# Designing an antibody Fv against an OsmC family peroxiredoxin

The target is an OsmC family peroxiredoxin from Demequina: MITSKATTRWQGGLSDGKGLTSLGSGTAEVPVDWRQRSTGEGTSSTPEELLAAAHSACFAMALSNALEQNGTPPLEMRTDARVQFVPGEGITWSMLTVHAHVPGLDPIEFGRIAEDAKDNCPMSKALGAIDVSLESATLQQ

The starting Fv, with each chain numbered sequentially: VH: QVQLVQSGAEVKKPGASVKVSCKAFGYTSTDDLIHWVRQAPGQGLEWVGWIDMNSGMTNYAQKFQGRVTMTRDTSISTAYMELSRLRSDDTAVYYCARGHVVNLEREIWGQGTMVTVSS VL: DIQMTQSPSSVSASVGDRVTIACRASESISKFLNWYQQRPGKAPQLLIYAASKLRSGVPSRFSGSGSGTDFTLTINSLQPEDFATYYCQQYYTGNGTFGGGTKLEIK

Backbone model:
Amino acid sequence: MITSKATTRWQGGLSDGKGLTSLGSGTAEVPVDWRQRSTGEGTSSTPEELLAAAHSACFAMALSNALEQNGTPPLEMRTDARVQFVPGEGITWSMLTVHAHVPGLDPIEFGRIAEDAKDNCPMSKALGAIDVSLESATLQQ
Amino acid sequence: QVQLVQSGAEVKKPGASVKVSCKAFGYTSTDDLIHWVRQAPGQGLEWVGWIDMNSGMTNYAQKFQGRVTMTRDTSISTAYMELSRLRSDDTAVYYCARGHVVNLEREIWGQGTMVTVSS
Amino acid sequence: DIQMTQSPSSVSASVGDRVTIACRASESISKFLNWYQQRPGKAPQLLIYAASKLRSGVPSRFSGSGSGTDFTLTINSLQPEDFATYYCQQYYTGNGTFGGGTKLEIK
Repeated sequence: MITSKATTRWQGGLSDGKGLTSLGSGTAEVPVDWRQRSTGEGTSSTPEELLAAAHSACFAMALSNALEQNGTPPLEMRTDARVQFVPGEGITWSMLTVHAHVPGLDPIEFGRIAEDAKDNCPMSKALGAIDVSLESATLQQ
Repeated sequence: QVQLVQSGAEVKKPGASVKVSCKAFGYTSTDDLIHWVRQAPGQGLEWVGWIDMNSGMTNYAQKFQGRVTMTRDTSISTAYMELSRLRSDDTAVYYCARGHVVNLEREIWGQGTMVTVSS
Repeated sequence: DIQMTQSPSSVSASVGDRVTIACRASESISKFLNWYQQRPGKAPQLLIYAASKLRSGVPSRFSGSGSGTDFTLTINSLQPEDFATYYCQQYYTGNGTFGGGTKLEIK
């Protein structure tokens, strides 16, 4: 059993306040604020951006494992996640993409393995209340 | 608006070859798979194969191995299917279809090309 | 190759009926199953992919279910435009195999 920890220090009210989110590992600290979250303007991060980072990382690990179990480990891969926030409504969807270098792998087979990895990723399972989709899965030639 | 336009109807004698084209309009895409599916008169759908527009990789149904060749010309967004050593039971409408590997929302079909093989 | 068996081969029904069409794969295909509708003289149209995902623009009276080897297409409250032939197709392997089709006729 593994527990991961993060801490956010917040000062002020919602609209004019600021936060700093620190990963328990000490590997990153990111500023957060409502203006960025609600309007997309500024240089700070958001809860949705942190969720997208977690989802893309989880998906990459799940897909790497699935490709390894298939006998076709990846040479490299890039995963992206986009998470939508609608003020007043909440987090509505997370959309994944992947581009990978897996020599000799058939694109239909890659697509199948990637779709299964999206469904089996622990982060995708945790996000069961929103729409989780895989928009694109492509192989480098 | 995205569409696939196929070449016109063909009448062939047994033993000949036919080459059907499938041109994409309204977009340029090398990320698509182009599937070929045929339907003999009064019969069901039969998958012939696909070509990956990006890599040129092909996969053919075993029934057509050795008789079918799929190619593409990405500069004009066109896929081709050539079927050789034609026989009367190759008479069918041949469809091309564009499909993304995982996002099938955008799948589209060509209008079909009638190929008639008769002596 | 994976074999896809559809049943029934034809069905007669009336407008407003609920119709269920079955598709069985010879081995597990997980959820990688498409359903197509084909009207006479027209190219097939994709209704459902990934066994249960309804394509945008397809009426909500259509639904798909199943995983593994057994799949169903259900049409609730049948409409006049639904009389057509329906095909399942697996896409678990690269060989895109179709079922034999189910012709839905007006009673």

Nothing here is measured in a lab: every structure and every outcome is a computed prediction.

1. What happens with heavy S55G/V102W, in CDR-H2 and CDR-H3? Result: The pair is predicted to destabilize the complex severely, and the starting design remains the current lead. Before the change, heavy Ser55 rests against target Gln141, while heavy Val102 fits among target Gly111, Leu134, Ser136 and Ala137, where a helix meets a strand. The variant has no reliably modelled pose, so its contacts are unknown. Tryptophan may be too bulky for a space that suits valine, but glycine also removes a side chain and loosens the backbone, and the two effects cannot be separated.

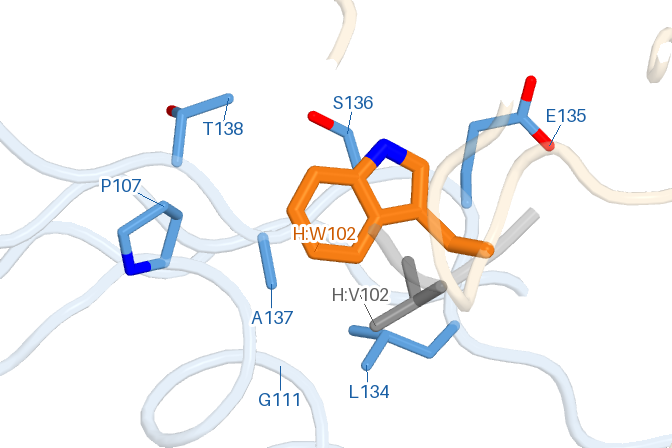
Heavy V102W, with the old side chain in gray, the new one in orange, and target residues including Gly111, Leu134, Ser136 and Ala137 in blue. Dashes in these pictures mark polar contacts in a single prediction; the description keeps to bonds found in a majority of the models.

2. How does light K31H, in CDR-L1, affect the complex? Result: Predicted affinity decreases sharply, and the change is dropped. Light Lys31 forms salt bridges with target Glu115 and Asp119, although it also lies near the positive target Lys118. With histidine, the Fv can no longer be placed on the target with confidence. Histidine is shorter and mostly uncharged at neutral pH, so the likely cost is the salt bridges, which appear to outweigh any repulsion from Lys118.

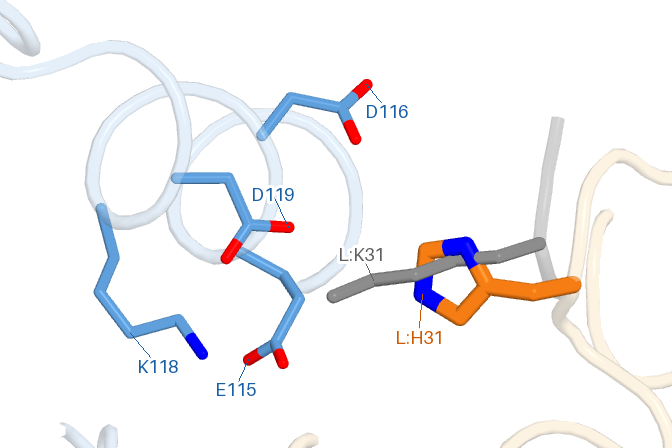
Light K31H beside target Glu115, Asp116, Lys118 and Asp119.

3. What does light G94S do in CDR-L3? Result: It is predicted to stabilize the complex, and this design becomes the current lead. Light Gly94 only grazes target Ile108. Serine packs against that residue and adds a hydrogen bond to target Asp106. A small hydroxyl side chain seems well suited to a spot where a carboxylate sits beside a hydrophobic group. The gain comes even though light Lys53 loses its salt bridge to target Glu115.

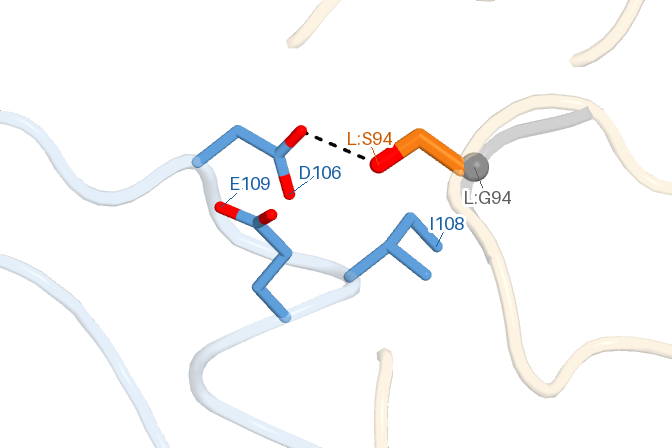
Light G94S with target Asp106, Ile108 and Glu109.

4. What follows from heavy M57Y/V101F, which puts aromatic rings in CDR-H2 and CDR-H3? Result: There is a large decrease in predicted affinity, and neither change is kept. In the current lead, heavy Met57 lies against target Asp106, and heavy Val101 against target Pro107 and Gly111. No dependable pose emerges for the variant. Rigid rings could crowd a surface that accommodates flexible methionine and compact valine, though either change alone might be responsible.

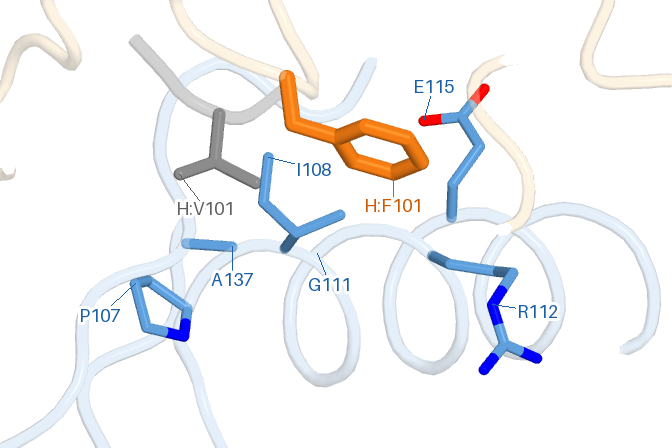
Heavy V101F among target residues including Pro107, Ile108, Gly111 and Arg112.

5. What if heavy V102I and light S94T each add a single carbon to a CDR3 side chain? Result: Together they are predicted to destabilize the complex greatly, so the current lead stands. Heavy Val102 sits between target Gly111 and the stretch from Leu134 to Ala137, while light Ser94 hydrogen bonds to target Asp106 and touches Ile108. The new pose is too uncertain to read contacts from. Both changes preserve the chemistry of the side chain, which suggests that at least one site is sensitive to size or branching.

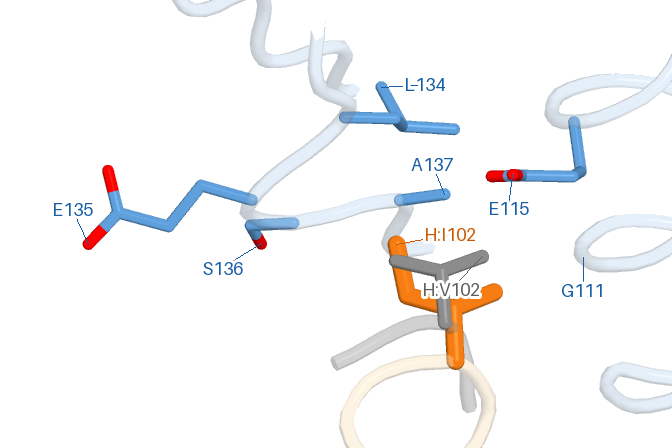
Heavy V102I near target Gly111, Leu134, Ser136 and Ala137.

6. How do heavy M53L, in CDR-H2, and light F32Y, in CDR-L1, fare together? Result: Predicted affinity increases, and both changes enter the current lead. Light Phe32 lies on target Arg112, Glu115 and Asp116. Tyrosine keeps that packing and adds hydrogen bonds to Asp116 and the backbone of Arg112. Heavy position 53 makes no consistent target contact as either methionine or leucine, while elsewhere heavy His100 comes to rest on target Ser136. The added hydroxyl is a tempting explanation, but this trial cannot assign the gain to either change.

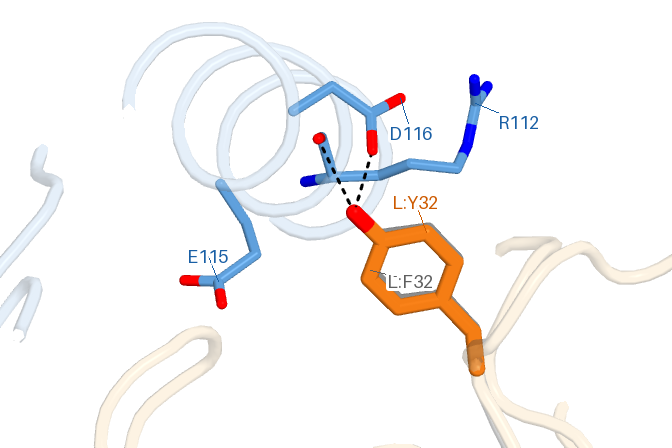
Light F32Y with target Arg112, Glu115 and Asp116.

7. What is the effect of heavy S55T, in CDR-H2? Result: Predicted affinity is essentially unchanged, and serine stays. Threonine leans on target Gln141 just as serine does. The extra methyl group finds no new partner at this last residue of the target chain, and it appears to be tolerated without adding anything.

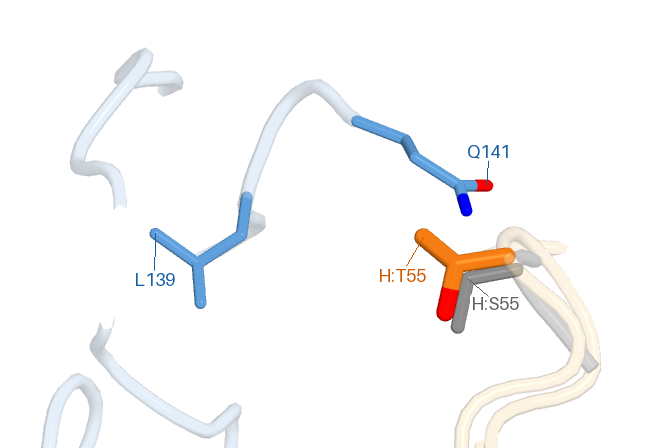
Heavy S55T beside target Leu139 and Gln141.

8. How does the complex respond to light Y92R, in CDR-L3? Result: The change is predicted to destabilize it strongly and is discarded. Light Tyr92 packs against target Arg112 and hydrogen bonds to it through its own backbone. Arginine retains both kinds of contact, but brings a positive charge next to the positive Arg112. Repulsion is the probable cause, perhaps compounded by the loss of an aromatic ring, which is generally a good partner for arginine.

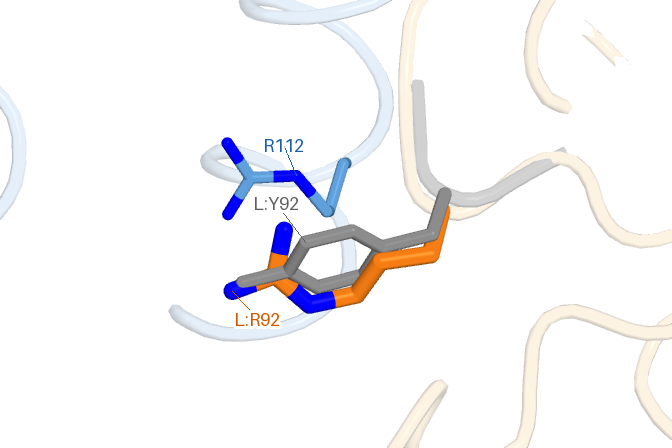
Light Y92R next to target Arg112.

9. What comes of light G96L, further along CDR-L3? Result: Predicted affinity increases, and leucine is carried into the current lead. Light Gly96 has no persistent contact with the target, and leucine only brushes target Ile108. Elsewhere, heavy Asp31 gains a hydrogen bond to target Thr138. These contacts do not fully explain the result. Leucine may fill space near Ile108 or steady a loop that glycine leaves flexible.

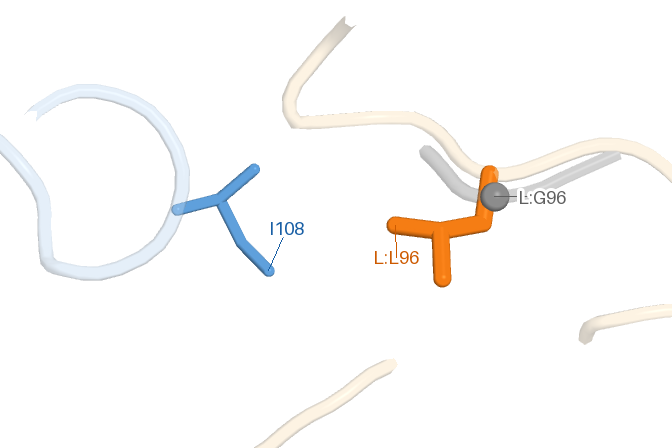
Light G96L with target Ile108.

10. What does heavy L33F do in CDR-H1? Result: Predicted affinity decreases steeply, so leucine remains. Both side chains pack against target Pro107 and Ile108, but the surroundings differ. With phenylalanine, heavy Val101 loses contact with Pro107, and hydrogen bonds disappear from heavy Asp31 to target Thr138 and from heavy Asn103 to the backbone of target Glu135. Light Lys53 also ends up near the like charge of target Lys118. The larger ring plausibly nudges the whole Fv out of position.

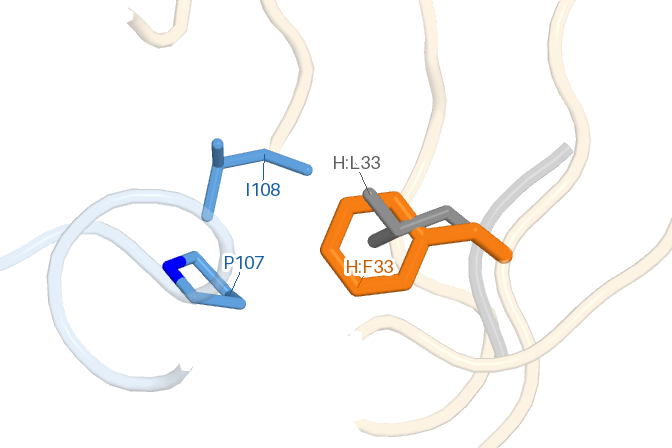
Heavy L33F beside target Pro107 and Ile108.

11. What happens with heavy V102F on its own, in CDR-H3? Result: It is predicted to destabilize the complex severely and is not kept. Phenylalanine touches the same target residues as valine: Gly111, Leu134, Ser136 and Ala137. However, neighbouring heavy Asn103 loses packing and a hydrogen bond with target Glu135, heavy Asp31 loses its bond to target Thr138, and light Lys53 approaches target Lys118. The ring seems to fit only by displacing its neighbours. A tight size limit here would also agree with the paired changes in trials 1 and 5.

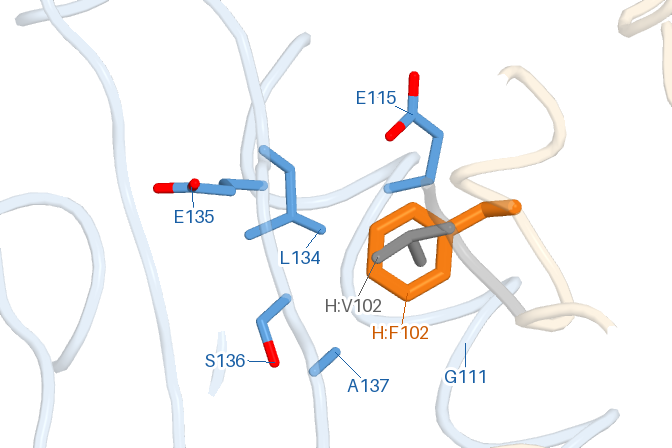
Heavy V102F among target Gly111, Leu134, Glu135, Ser136 and Ala137.

12. What if light Y32F returns this CDR-L1 position to its starting residue? Result: Predicted affinity holds about level, and the current lead keeps tyrosine. Phenylalanine still covers target Arg112, Glu115 and Asp116, but the hydrogen bonds to Asp116 and the Arg112 backbone are gone. In this background they seem to contribute little, perhaps because they mostly replace bonds to water. That is a reason not to credit the hydroxyl with the gain in trial 6.

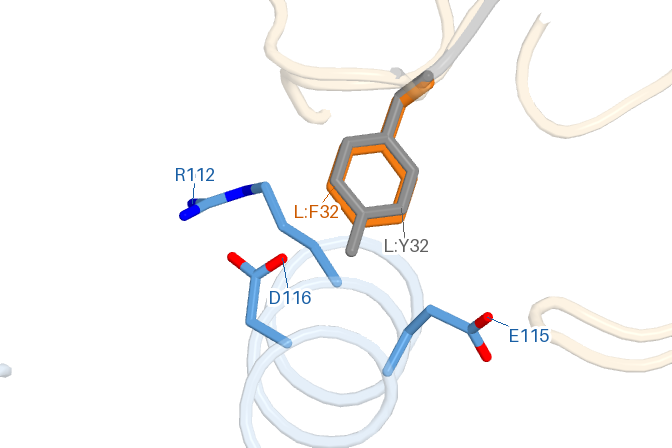
Light Y32F with target Arg112, Glu115 and Asp116.

13. How does heavy D31P, in CDR-H1, fare? Result: The predicted stability of the complex is about the same, and aspartate stays. Heavy Asp31 both touches target Thr138 and hydrogen bonds to it, whereas proline keeps only the packing. The bond looks dispensable, unless proline compensates by stiffening the loop. Its loss alone is therefore unlikely to explain trials 10 and 11.

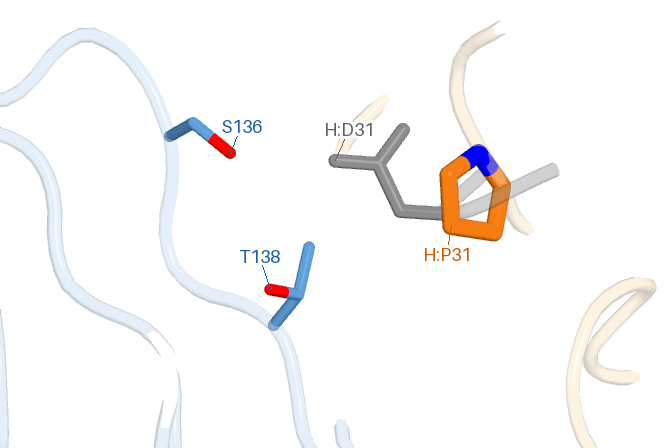
Heavy D31P near target Ser136 and Thr138.

14. What is the effect of light Y32F/S94G, which restores starting residues in CDR-L1 and CDR-L3? Result: Predicted affinity decreases, and the current lead is retained. Light Phe32 again keeps its packing without the hydrogen bonds. Light Gly94 gives up the bond to target Asp106 and only skims that residue and Ile108. Elsewhere, heavy Asp31 loses its bond to target Thr138, heavy His100 no longer packs against target Ala137, and light Lys53 nears target Lys118. Since Y32F alone is neutral, the loss of serine is the likely cause, in line with trial 3.

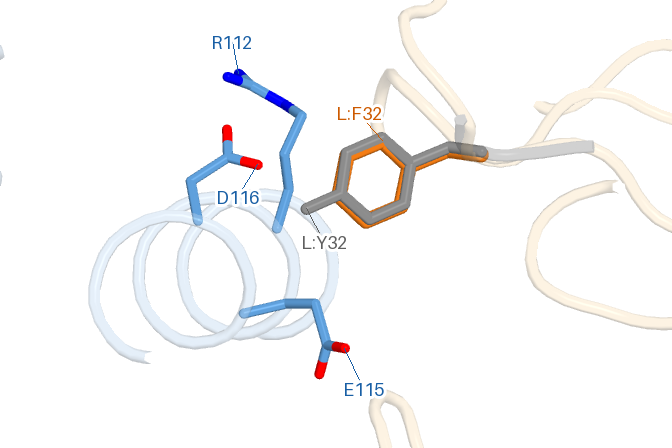
Light Y32F, one of the paired changes, beside target Arg112, Glu115 and Asp116.

The best design is the one from trial 9, carrying heavy M53L and light F32Y/G94S/G96L. Its interface is modelled with confidence, and its predicted affinity is far higher than that of the starting Fv.

Its sequence: VH: QVQLVQSGAEVKKPGASVKVSCKAFGYTSTDDLIHWVRQAPGQGLEWVGWIDLNSGMTNYAQKFQGRVTMTRDTSISTAYMELSRLRSDDTAVYYCARGHVVNLEREIWGQGTMVTVSS VL: DIQMTQSPSSVSASVGDRVTIACRASESISKYLNWYQQRPGKAPQLLIYAASKLRSGVPSRFSGSGSGTDFTLTINSLQPEDFATYYCQQYYTSNLTFGGGTKLEIK

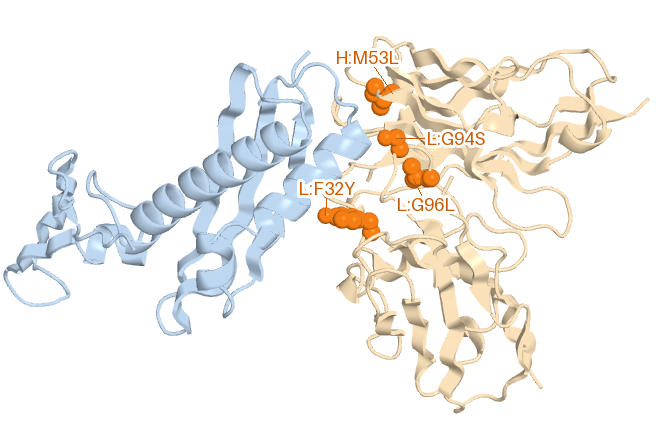
The whole final complex, with the target in pale blue, the binder in pale orange and the side chains that differ from the start as orange spheres.

So what does this target want from a binder? Around target Pro107, Ile108 and Gly111, and along the stretch from Leu134 to Ala137, the predictions favor compact aliphatic side chains: heavy Leu33, Val101 and Val102. Heavy Trp50 adds packing, while heavy Asn54, His100 and Asn103 hydrogen bond to the target backbone, though no trial tests these residues.

On the light chain, the predictions favor lysine at 31 for target Glu115 and Asp119, and aromatic rings at 32 and 92 against target Arg112, with tyrosine and phenylalanine about equal at 32. They also favor serine at 94 for target Asp106, and leucine over glycine at 96, near target Ile108.

Heavy positions 31 and 55 appear to allow some variation. What the predictions argue against is added bulk at heavy 33 and 102, and possibly at 57 or 101, along with removing the charge at light 31, removing the serine at light 94, or placing a positive side chain beside target Arg112.